The target is a PIN family toxin, the toxin component of a toxin-antitoxin system from Pseudomonadota.

Target sequence: MRIVVDTNVFVSAALKDKSLPSIALHLTTQRAVLLKSVATEKQLLEVIARPYLASLIAAATSDWFKQLMAKAELVSITEKIAACRDTTDDKFLELAVNGHADFILTGDADLLVLNPFRGIPIVAPATFVQGASR

Starting nanobody, numbered sequentially along its chain: QVQLQESGGGLVQAGGSLRLSCAASGSNFSDASLGWYRQAPGKEREFVATITSDGYTGYADSVKGRFTISRDNAKNTVYLQMNSLKPEDTAVYYCAVFELGRGGRGPFYYYWGQGTQVTVSS

Predicted starting complex, target first:
């Protein structure tokens, strides 16, 4: 199982431990290979280092995310994607396609509206945790 | 395949306690993430608590501070200690195993137990 996680899931998890994004992140990273690109890793590390967010994020959480990024599989982006309303989100689609992801975890409506993208499911944290009865 | 059997439900007065158990068979329990869900009559099934293989626990806001999930890998069992019970906690409680899906089941799915009734009287 190979997964892409939107930066905003990490940020939401960091700002409120035991929230739906935090629970979803723990559930998915237990059994899956996390994918990264140069762009997605850079974005995450830059965002959690911003002075405002750094003051709100526990040091243990920041260290956990750095460990997740260190273990993540680096994917080279050879095919570019231009599909999102917000083009800054295209990097997650590029990562998923070039990395052969099994799904994308995001709460972003601009990504969720594209579900499924080339057969790749795009799934919200609440969907994981609340476990839609099937 | 995993089979799950809940036990420990019953009738209890508000403010009381119950401990639910869920025995698992079949799968590799120590690698699994497990959880408790509940369904009151006329409502959708809702998340209560989860525990990952490495011991991370998460709770619904409505039960934080009152309920505790735990696991015993040697007995292939997950527990839900429920304290300070309220009438709103009345539901059928289901044990579940979380799996990342493959092959047309979607990206994930849960295996469910048959449920155990918890009734909290005022």
């Amino acid at each position: 199982m190979r997964i892409v996680v939107d930066t905003n899931v990490f940020v939401s998890a960091a700002l409120k431990d035991k929230s739906l994004p935090s629970i979803a992140l723990h559930l998915t990273t237990q059994r899956a290979v996390l994918l990264k690109s140069v762009a997605t890793e850079k974005q995450l590390l830059e965002v959690i280092a911003r002075p405002y967010l750094a003051s709100l994020i526990a040091a243990a959480t920041s260290d956990w995310f750095k460990q997740l990024m260190a273990k993540a599989e680096l994917v080279s982006i050879t095919e570019k994607i231009a599909a999102c309303r917000d083009t800054t989100d295209d990097k997650f689609l590029e990562l998923a396609v070039n990395g052969h992801a099994d799904f994308i975890l995001t709460g972003d409506a601009d990504l969720l509206v594209l579900n499924p993208f080339r057969g790749i499911p795009i799934v919200a944290p609440a969907t994981f945790v609340q476990g839609a009865s099937r | 395949q995993v089979q799950l059997q809940e036990s420990g439900g019953g009738l209890v007065q508000a403010g009381g306690s119950l401990r639910l158990s869920c025995a698992a068979s079949g799968s590799n329990f120590s690698d699994a993430s497990l959880g408790w869900y509940r369904q009151a009559p006329g409502k959708e099934r809702e998340f209560v608590a989860t525990i990952t293989s490495d011991g991370y626990t998460g709770y619904a806001d409505s039960v934080k501070g009152r309920f505790t999930i735990s696991r015993d890998n040697a007995k292939n069992t997950v527990y839900l200690q429920m304290n300070s019970l309220k009438p709103e906690d009345t539901a059928v409680y289901y044990c579940a195993v979380f799996e990342l899906g493959r092959g047309g089941r979607g990206p994930f799915y849960y295996y469910w137990g048959q449920g155990t009734q918890v009734t909290v009287s005022s």

Every structure and every change in binding described here comes from computation, not from measurement.

## Round 1: L100I and P107F

In the binder's CDR3, Leu100 rests against target Met1, Arg31, Ala32 and Phe103, and Pro107 against target Phe103 and Pro121. Which way do L100I and P107F shift affinity?

Sharply downward, by prediction, so the starting design remains our reference. The variant has no reliable placement on the target. Earlier branching at 100 or a large ring at 107 may spoil a close fit.

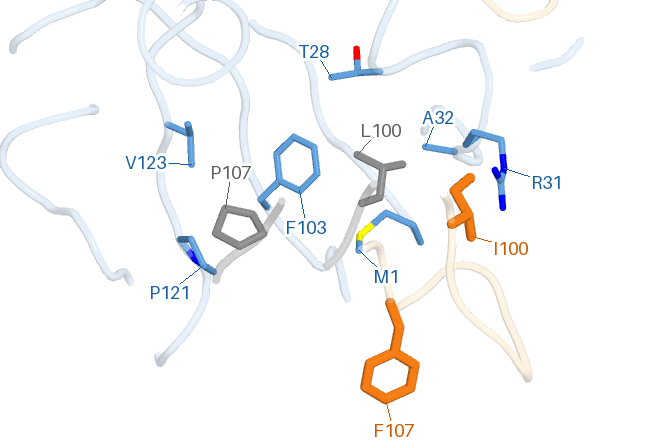
L100I and P107F are overlaid on the reference pose, with old side chains gray, new ones orange and target residues, including Met1, Phe103 and Pro121, blue. Each close-up shows one of several predicted models, with close polar atoms joined by dashes; some don't hold up in repeat predictions, and the text doesn't count them.

## Round 2: T57D and E99D

The backbone of binder Thr57, in CDR2, hydrogen-bonds to target Lys18, while Glu99 in CDR3 grazes target Arg31. Were the binder to carry T57D and E99D, how would it fare?

Likely better, and both edits enter the reference. Asp57 keeps the backbone bond and adds a salt bridge to Lys18, while Asp99 still only grazes Arg31. Elsewhere, binder Thr50, Thr52 and Leu100 gain contact with target Leu27, His26 and Thr28 respectively, and Leu100 leaves target Ala32 and Phe103. The new charge pair is a plausible cause, though neither edit is tested alone.

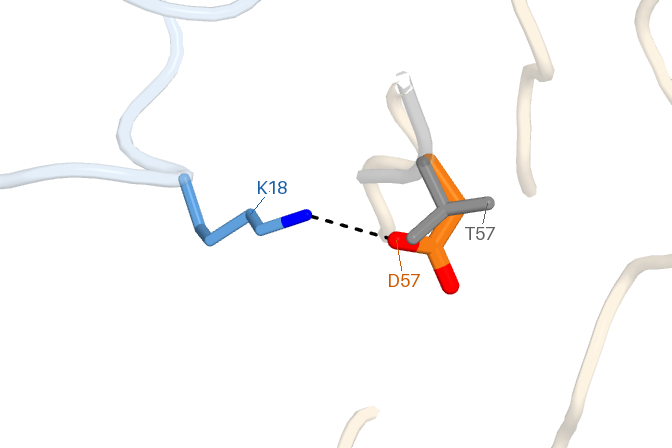
T57D is shown with target Lys18.

## Round 3: D57T and P107F

Binder Asp57 now holds target Lys18, while Pro107 has no steady partner in this reference. Can you tell me whether D57T with P107F loses or gains affinity?

It is predicted to lose a great deal, and no dependable complex emerges. Threonine cannot form the salt bridge, and phenylalanine removes proline's constraint on the loop backbone. Either could matter.

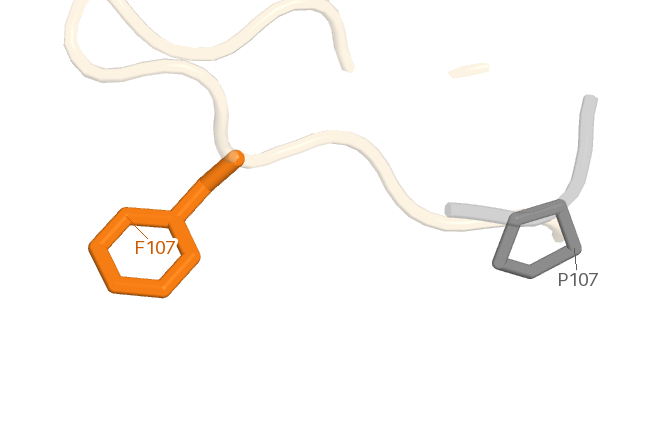
P107F is overlaid on the reference pose, with no target residue close enough to draw.

## Round 4: S33T and Y59W

Binder Ser33, in CDR1, brushes target Leu27 and Gln30, and Tyr59, in CDR2, brushes target Lys18 and Ile23. In which direction do S33T and Y59W move affinity?

It is expected to drop steeply, and the reference stands. The binding geometry becomes uncertain. Both edits add bulk where space may be short, but such faint contacts do not explain so large a loss.

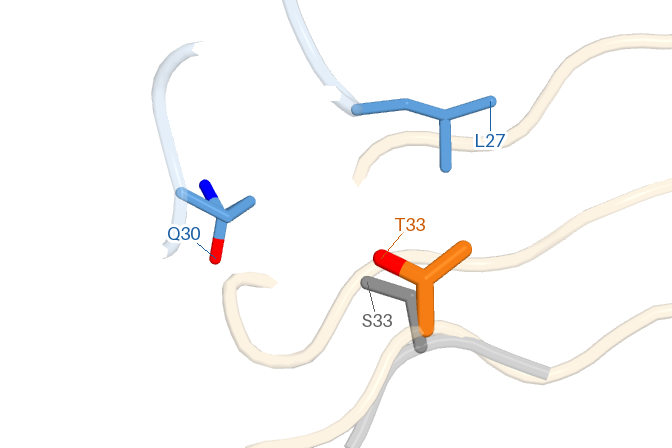
S33T is laid onto the reference pose beside target Leu27 and Gln30.

## Round 5: R105G and Y110R

In CDR3, binder Arg105 just reaches target Asp102. Binder Tyr110, which bonded to the backbone of target Phe128 in the starting design, has no stable contact in this reference. How would a binder with R105G and Y110R compare?

It is predicted to bind better, so it becomes the reference. Arg110 hydrogen-bonds to the Phe128 backbone, and Gly105 makes no lasting contact. A long, flexible donor may reach that backbone more easily than tyrosine does, or glycine may let the loop relax. The two effects cannot be separated here.

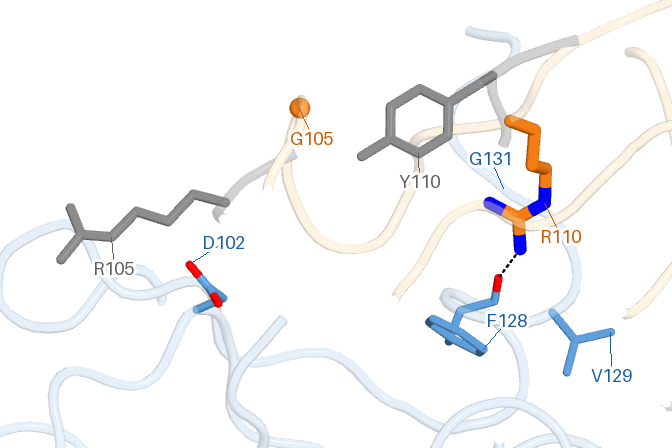
Y110R and R105G appear with target Asp102, Phe128, Val129 and Gly131.

## Round 6: F98R and R102P

Binder Phe98 lies against target Leu27, while Arg102, also in CDR3, sits near the like charge of target Arg31. Does the variant with F98R and R102P gain affinity or lose it?

It loses heavily in the prediction, finds no convincing position and is set aside. Any relief from repulsion is perhaps outweighed by putting a charge against leucine, or by stiffening the loop with proline.

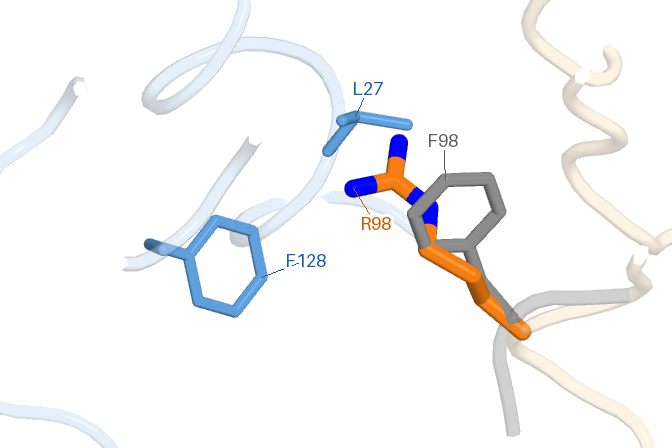
F98R is overlaid on the reference pose near target Leu27 and Phe128.

## Round 7: Y56W and F108I

Binder Tyr56, in CDR2, hydrogen-bonds to target Asp17, Ser22 and the Lys18 backbone, and leans on Lys18, Ile23 and His26. Binder Phe108, in CDR3, nestles among target Val123, Thr127, Phe128, Gly131 and Ala132. Where do Y56W and F108I send affinity?

Far downward, the prediction says, with no trustworthy arrangement to inspect. Tryptophan lacks the hydroxyl and isoleucine the broad ring, so both well-fitted sites may suffer. We keep the reference.

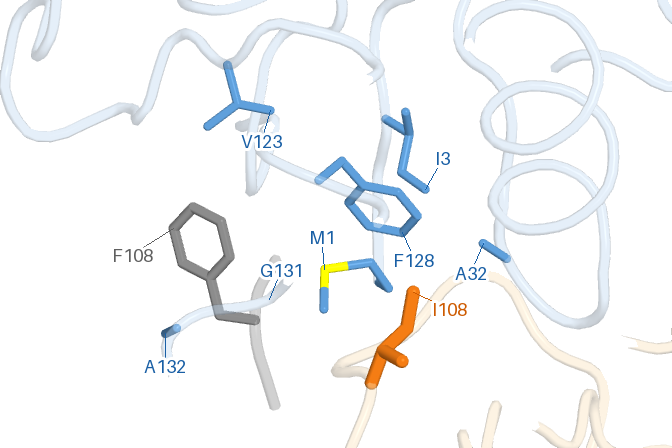
F108I is set on the reference pose among target residues including Val123, Phe128 and Ala132.

## Round 8: Y56Q and G103I

Binder Tyr56 has its network around target Asp17 and Ser22, whereas Gly103 in CDR3 has no regular partner. How would the binder fare with Y56Q and G103I?

Likely far worse than the reference. It docks differently, with Gln56 touching target Leu56 and bonding to its backbone. Binder Ile103 meets target Thr7, Val11, Gln43 and Val47, and its backbone bonds to target Arg50. These new contacts apparently do not make up for the original site.

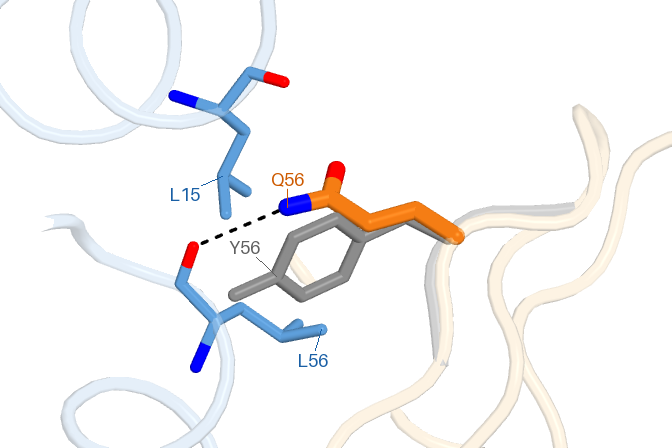
Y56Q is shown near target Leu15 and Leu56, with the old binder laid onto the new pose.

## Round 9: P107Y and F108Y

Binder Pro107 now fits against target Phe103, Pro121 and Phe128, and its neighbor Phe108 fills the patch around target Val123 and Phe128. Would you expect a loss or a gain from P107Y with F108Y?

A large loss is computed, and the variant cannot be placed with confidence. Tyrosine may be too bulky at 107, and at 108 it may bury a hydroxyl in largely nonpolar surroundings.

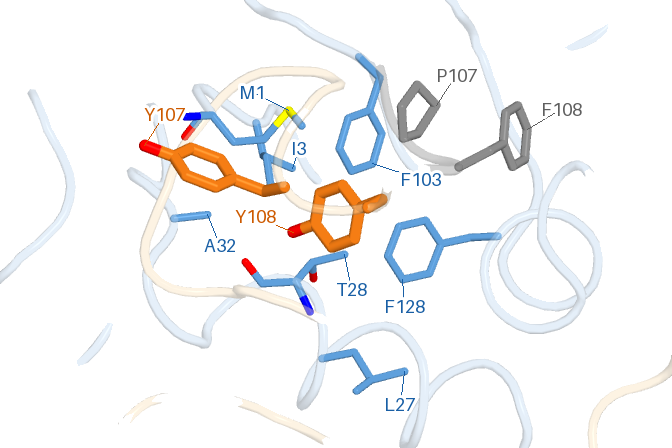
F108Y and P107Y are overlaid on the reference pose near target Met1, Leu27, Phe103 and Phe128.

## Round 10: A32P and R110L

Binder Ala32, in CDR1, makes no consistent contact, while Arg110 bonds to the backbone of target Phe128. Can you predict which way A32P and R110L push affinity?

The computed shift is downward, and by a long way. No clear binding mode appears. Leucine's side chain cannot donate that hydrogen bond, and proline might also distort CDR1.

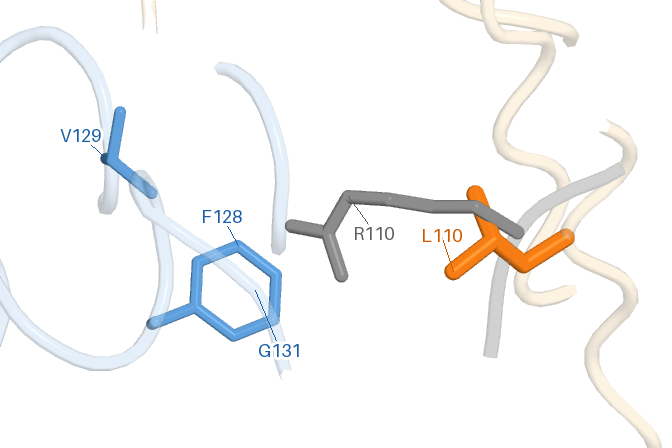
R110L is laid onto the reference pose beside target Phe128, Val129 and Gly131.

## Round 11: S33K and R110Y

Binder Ser33 skims target Leu27 and Gln30, and Arg110 holds the backbone of target Phe128. Were we to make S33K and R110Y, how would the design compare?

Likely worse than the reference, and it sits differently on the target. Binder Lys33 forms a salt bridge with target Asp102, bonds to the Ala101 backbone and touches Pro121. Binder Tyr110 contacts target Met1, Phe128 and Ser133 and bonds to Arg31. The new charge pair may encourage a poorer overall fit, so a salt bridge is no guarantee of improvement.

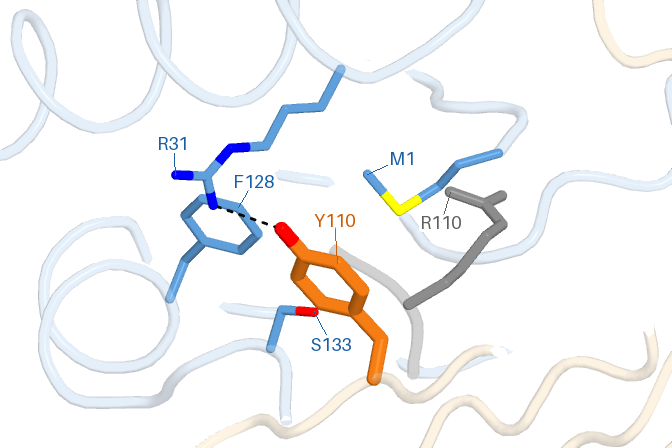
R110Y appears with target Met1, Arg31, Phe128 and Ser133, with the old binder laid onto the new pose.

## Round 12: D57E and R110I

Binder Asp57 pairs with target Lys18, and Arg110 with the backbone of target Phe128. Could you tell me whether D57E with R110I gains or loses affinity?

It is expected to lose substantially, and its placement is unreliable. Glutamate keeps the charge but may overreach the lysine, while isoleucine, like leucine, offers no side-chain donor at 110.

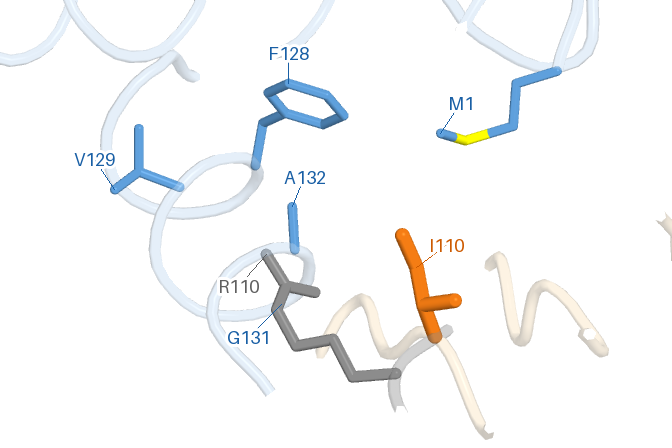
R110I is shown with target Met1, Phe128, Val129, Gly131 and Ala132.

## Round 13: D54E and G106Y

Binder Asp54, in CDR2, lightly touches target Gln30, and Gly106, in CDR3, just reaches target Met1. In which direction do D54E and G106Y take affinity?

It is predicted to fall sharply, with no well-defined complex. The slight original contacts say little about why. The loop may need glycine's small size or backbone freedom at 106.

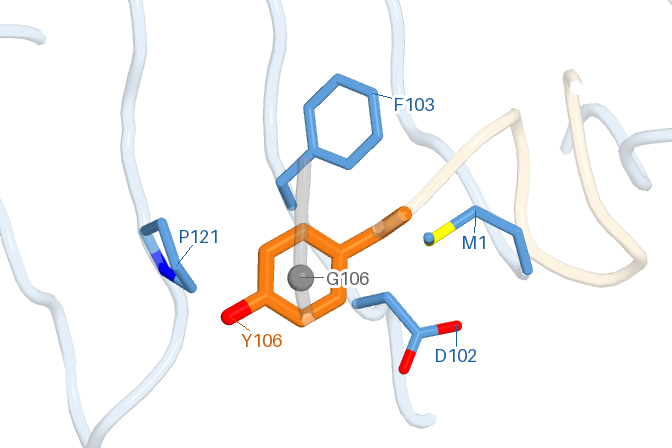
G106Y is overlaid on the reference pose near target Met1, Asp102, Phe103 and Pro121.

## Round 14: L100I and G106D

Binder Leu100 now rests on target Met1 and Phe128, with Gly106 at the edge of that same methionine. How would a binder carrying L100I and G106D fare?

Likely far worse than the reference, and its orientation is unresolved. Isoleucine keeps the hydrophobicity but changes the shape, and aspartate may strain the loop or be repelled by target Asp102.

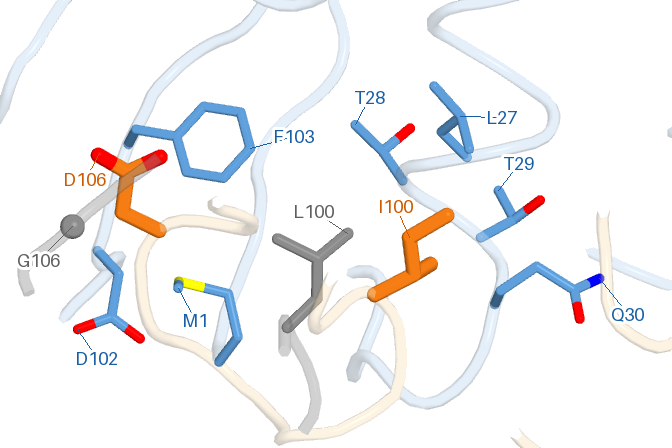
L100I and G106D are set on the reference pose near target Met1, Leu27, Asp102 and Phe103.

## Round 15: Y56F and G106E

Binder Tyr56 bonds to target Asp17, Ser22 and the Lys18 backbone, while Gly106 grazes target Met1. Is affinity lost or gained with Y56F and G106E?

Much is lost, by prediction, and no credible docking remains. Phenylalanine keeps the ring but drops the hydroxyl, which suggests that those bonds matter. Replacing Gly106, however, could also account for the result.

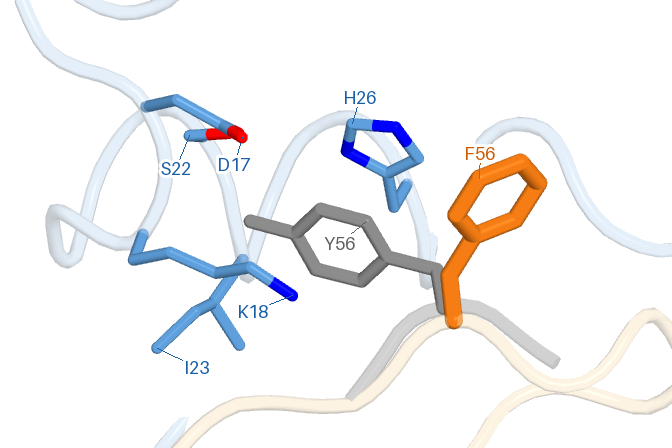
Y56F is overlaid on the reference pose among target Asp17, Lys18, Ser22, Ile23 and His26.

## Round 16: A32K and P107Y

Binder Ala32 has no firm partner, while Pro107 sits against target Phe103, Pro121 and Phe128. Which way does affinity go with A32K and P107Y?

Steeply down in the computation, leaving no dependable contacts to read. Every aromatic replacement for Pro107 has accompanied a large loss, hinting that its compact, rigid ring suits this spot, although a second edit is always present.

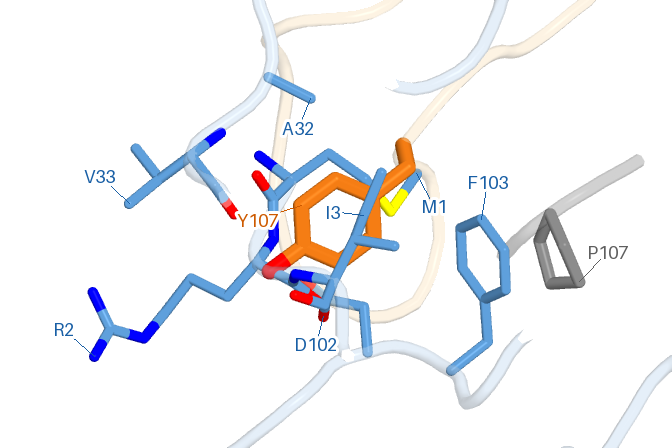
P107Y is laid onto the reference pose near target Met1, Ile3, Asp102 and Phe103.

## Round 17: S33D and L100S

Binder Ser33 brushes target Leu27 and Gln30, and Leu100 lies against target Met1 and Phe128. With S33D and L100S, how would the binder stand against the reference?

Likely far below it, and without a settled position. Serine gives up most of leucine's nonpolar surface, and aspartate may be unwelcome beside target Leu27.

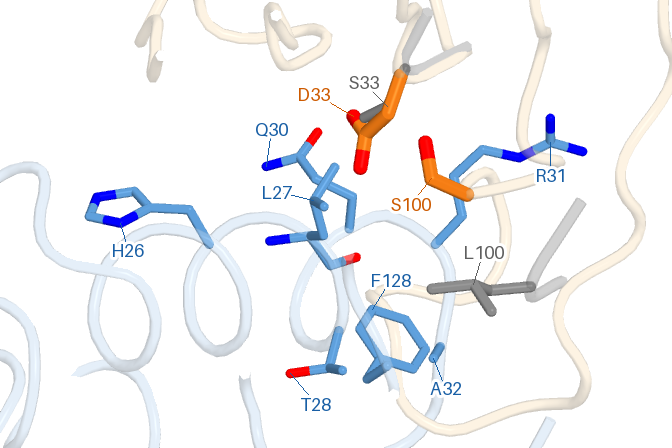
L100S and S33D are overlaid on the reference pose near target Leu27, Gln30, Arg31 and Phe128.

## Round 18: A32F and Y56E

Binder Ala32 lacks a steady contact, while Tyr56 engages the target from Asp17 to His26. Would you say A32F with Y56E gains or loses affinity?

It is expected to lose a great deal, and the reference stays. The modelled complex is too uncertain to interpret. Glutamate removes the ring and may repel target Asp17, though the added bulk in CDR1 could contribute too.

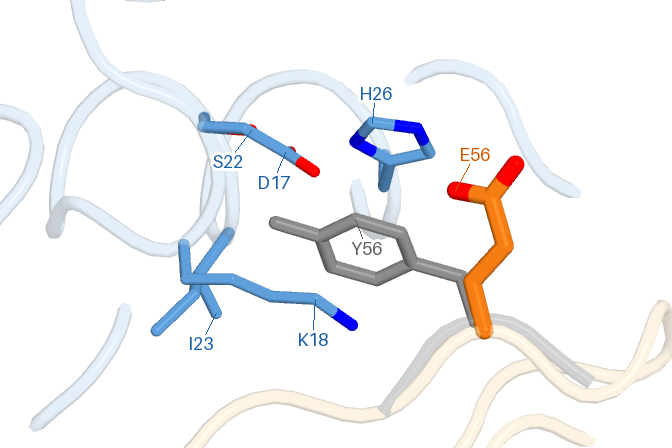
Y56E is set on the reference pose among target Asp17, Lys18, Ser22, Ile23 and His26.

## What the target wants

The best design comes from round 5 and carries T57D, E99D, R105G and Y110R. It is predicted to bind far better than the start, through a confidently modelled interface.

Final sequence: QVQLQESGGGLVQAGGSLRLSCAASGSNFSDASLGWYRQAPGKEREFVATITSDGYDGYADSVKGRFTISRDNAKNTVYLQMNSLKPEDTAVYYCAVFDLGRGGGGPFYRYWGQGTQVTVSS

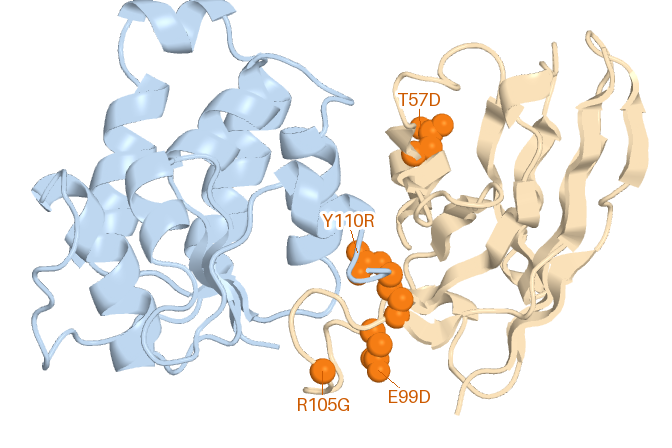
The whole final complex shows the target in pale blue and the binder in pale orange, with side chains that differ from the start as orange spheres.

In the binder's CDR2, the predictions favor a ring with a hydroxyl, Tyr56, for target Asp17, Lys18, Ser22, Ile23 and His26, and a short acid, Asp57, for Lys18. The small polar binder residues Thr50, Thr52 and Ser53 cover target His26, Leu27 and Gln30.

In CDR3, they favor nonpolar side chains of particular shapes: Phe98 on target Leu27, Leu100 on target Met1, and compact Pro107 and aromatic Phe108 around target Phe128. A long donor, Arg110, reaches that residue's backbone. The binder's framework residues Tyr37, Arg45 and Phe47 engage target Val129 and Gln130, though no edit tests them.

The predictions disfavor replacing binder Tyr56 or Gly106, placing aromatics at 107 or aliphatic side chains at 110, and adding polarity to the hydrophobic contacts. Even the changes tried at binder positions 32 and 33, which hardly meet the target, accompany losses. Because all edits come in pairs, each single-position preference remains an inference.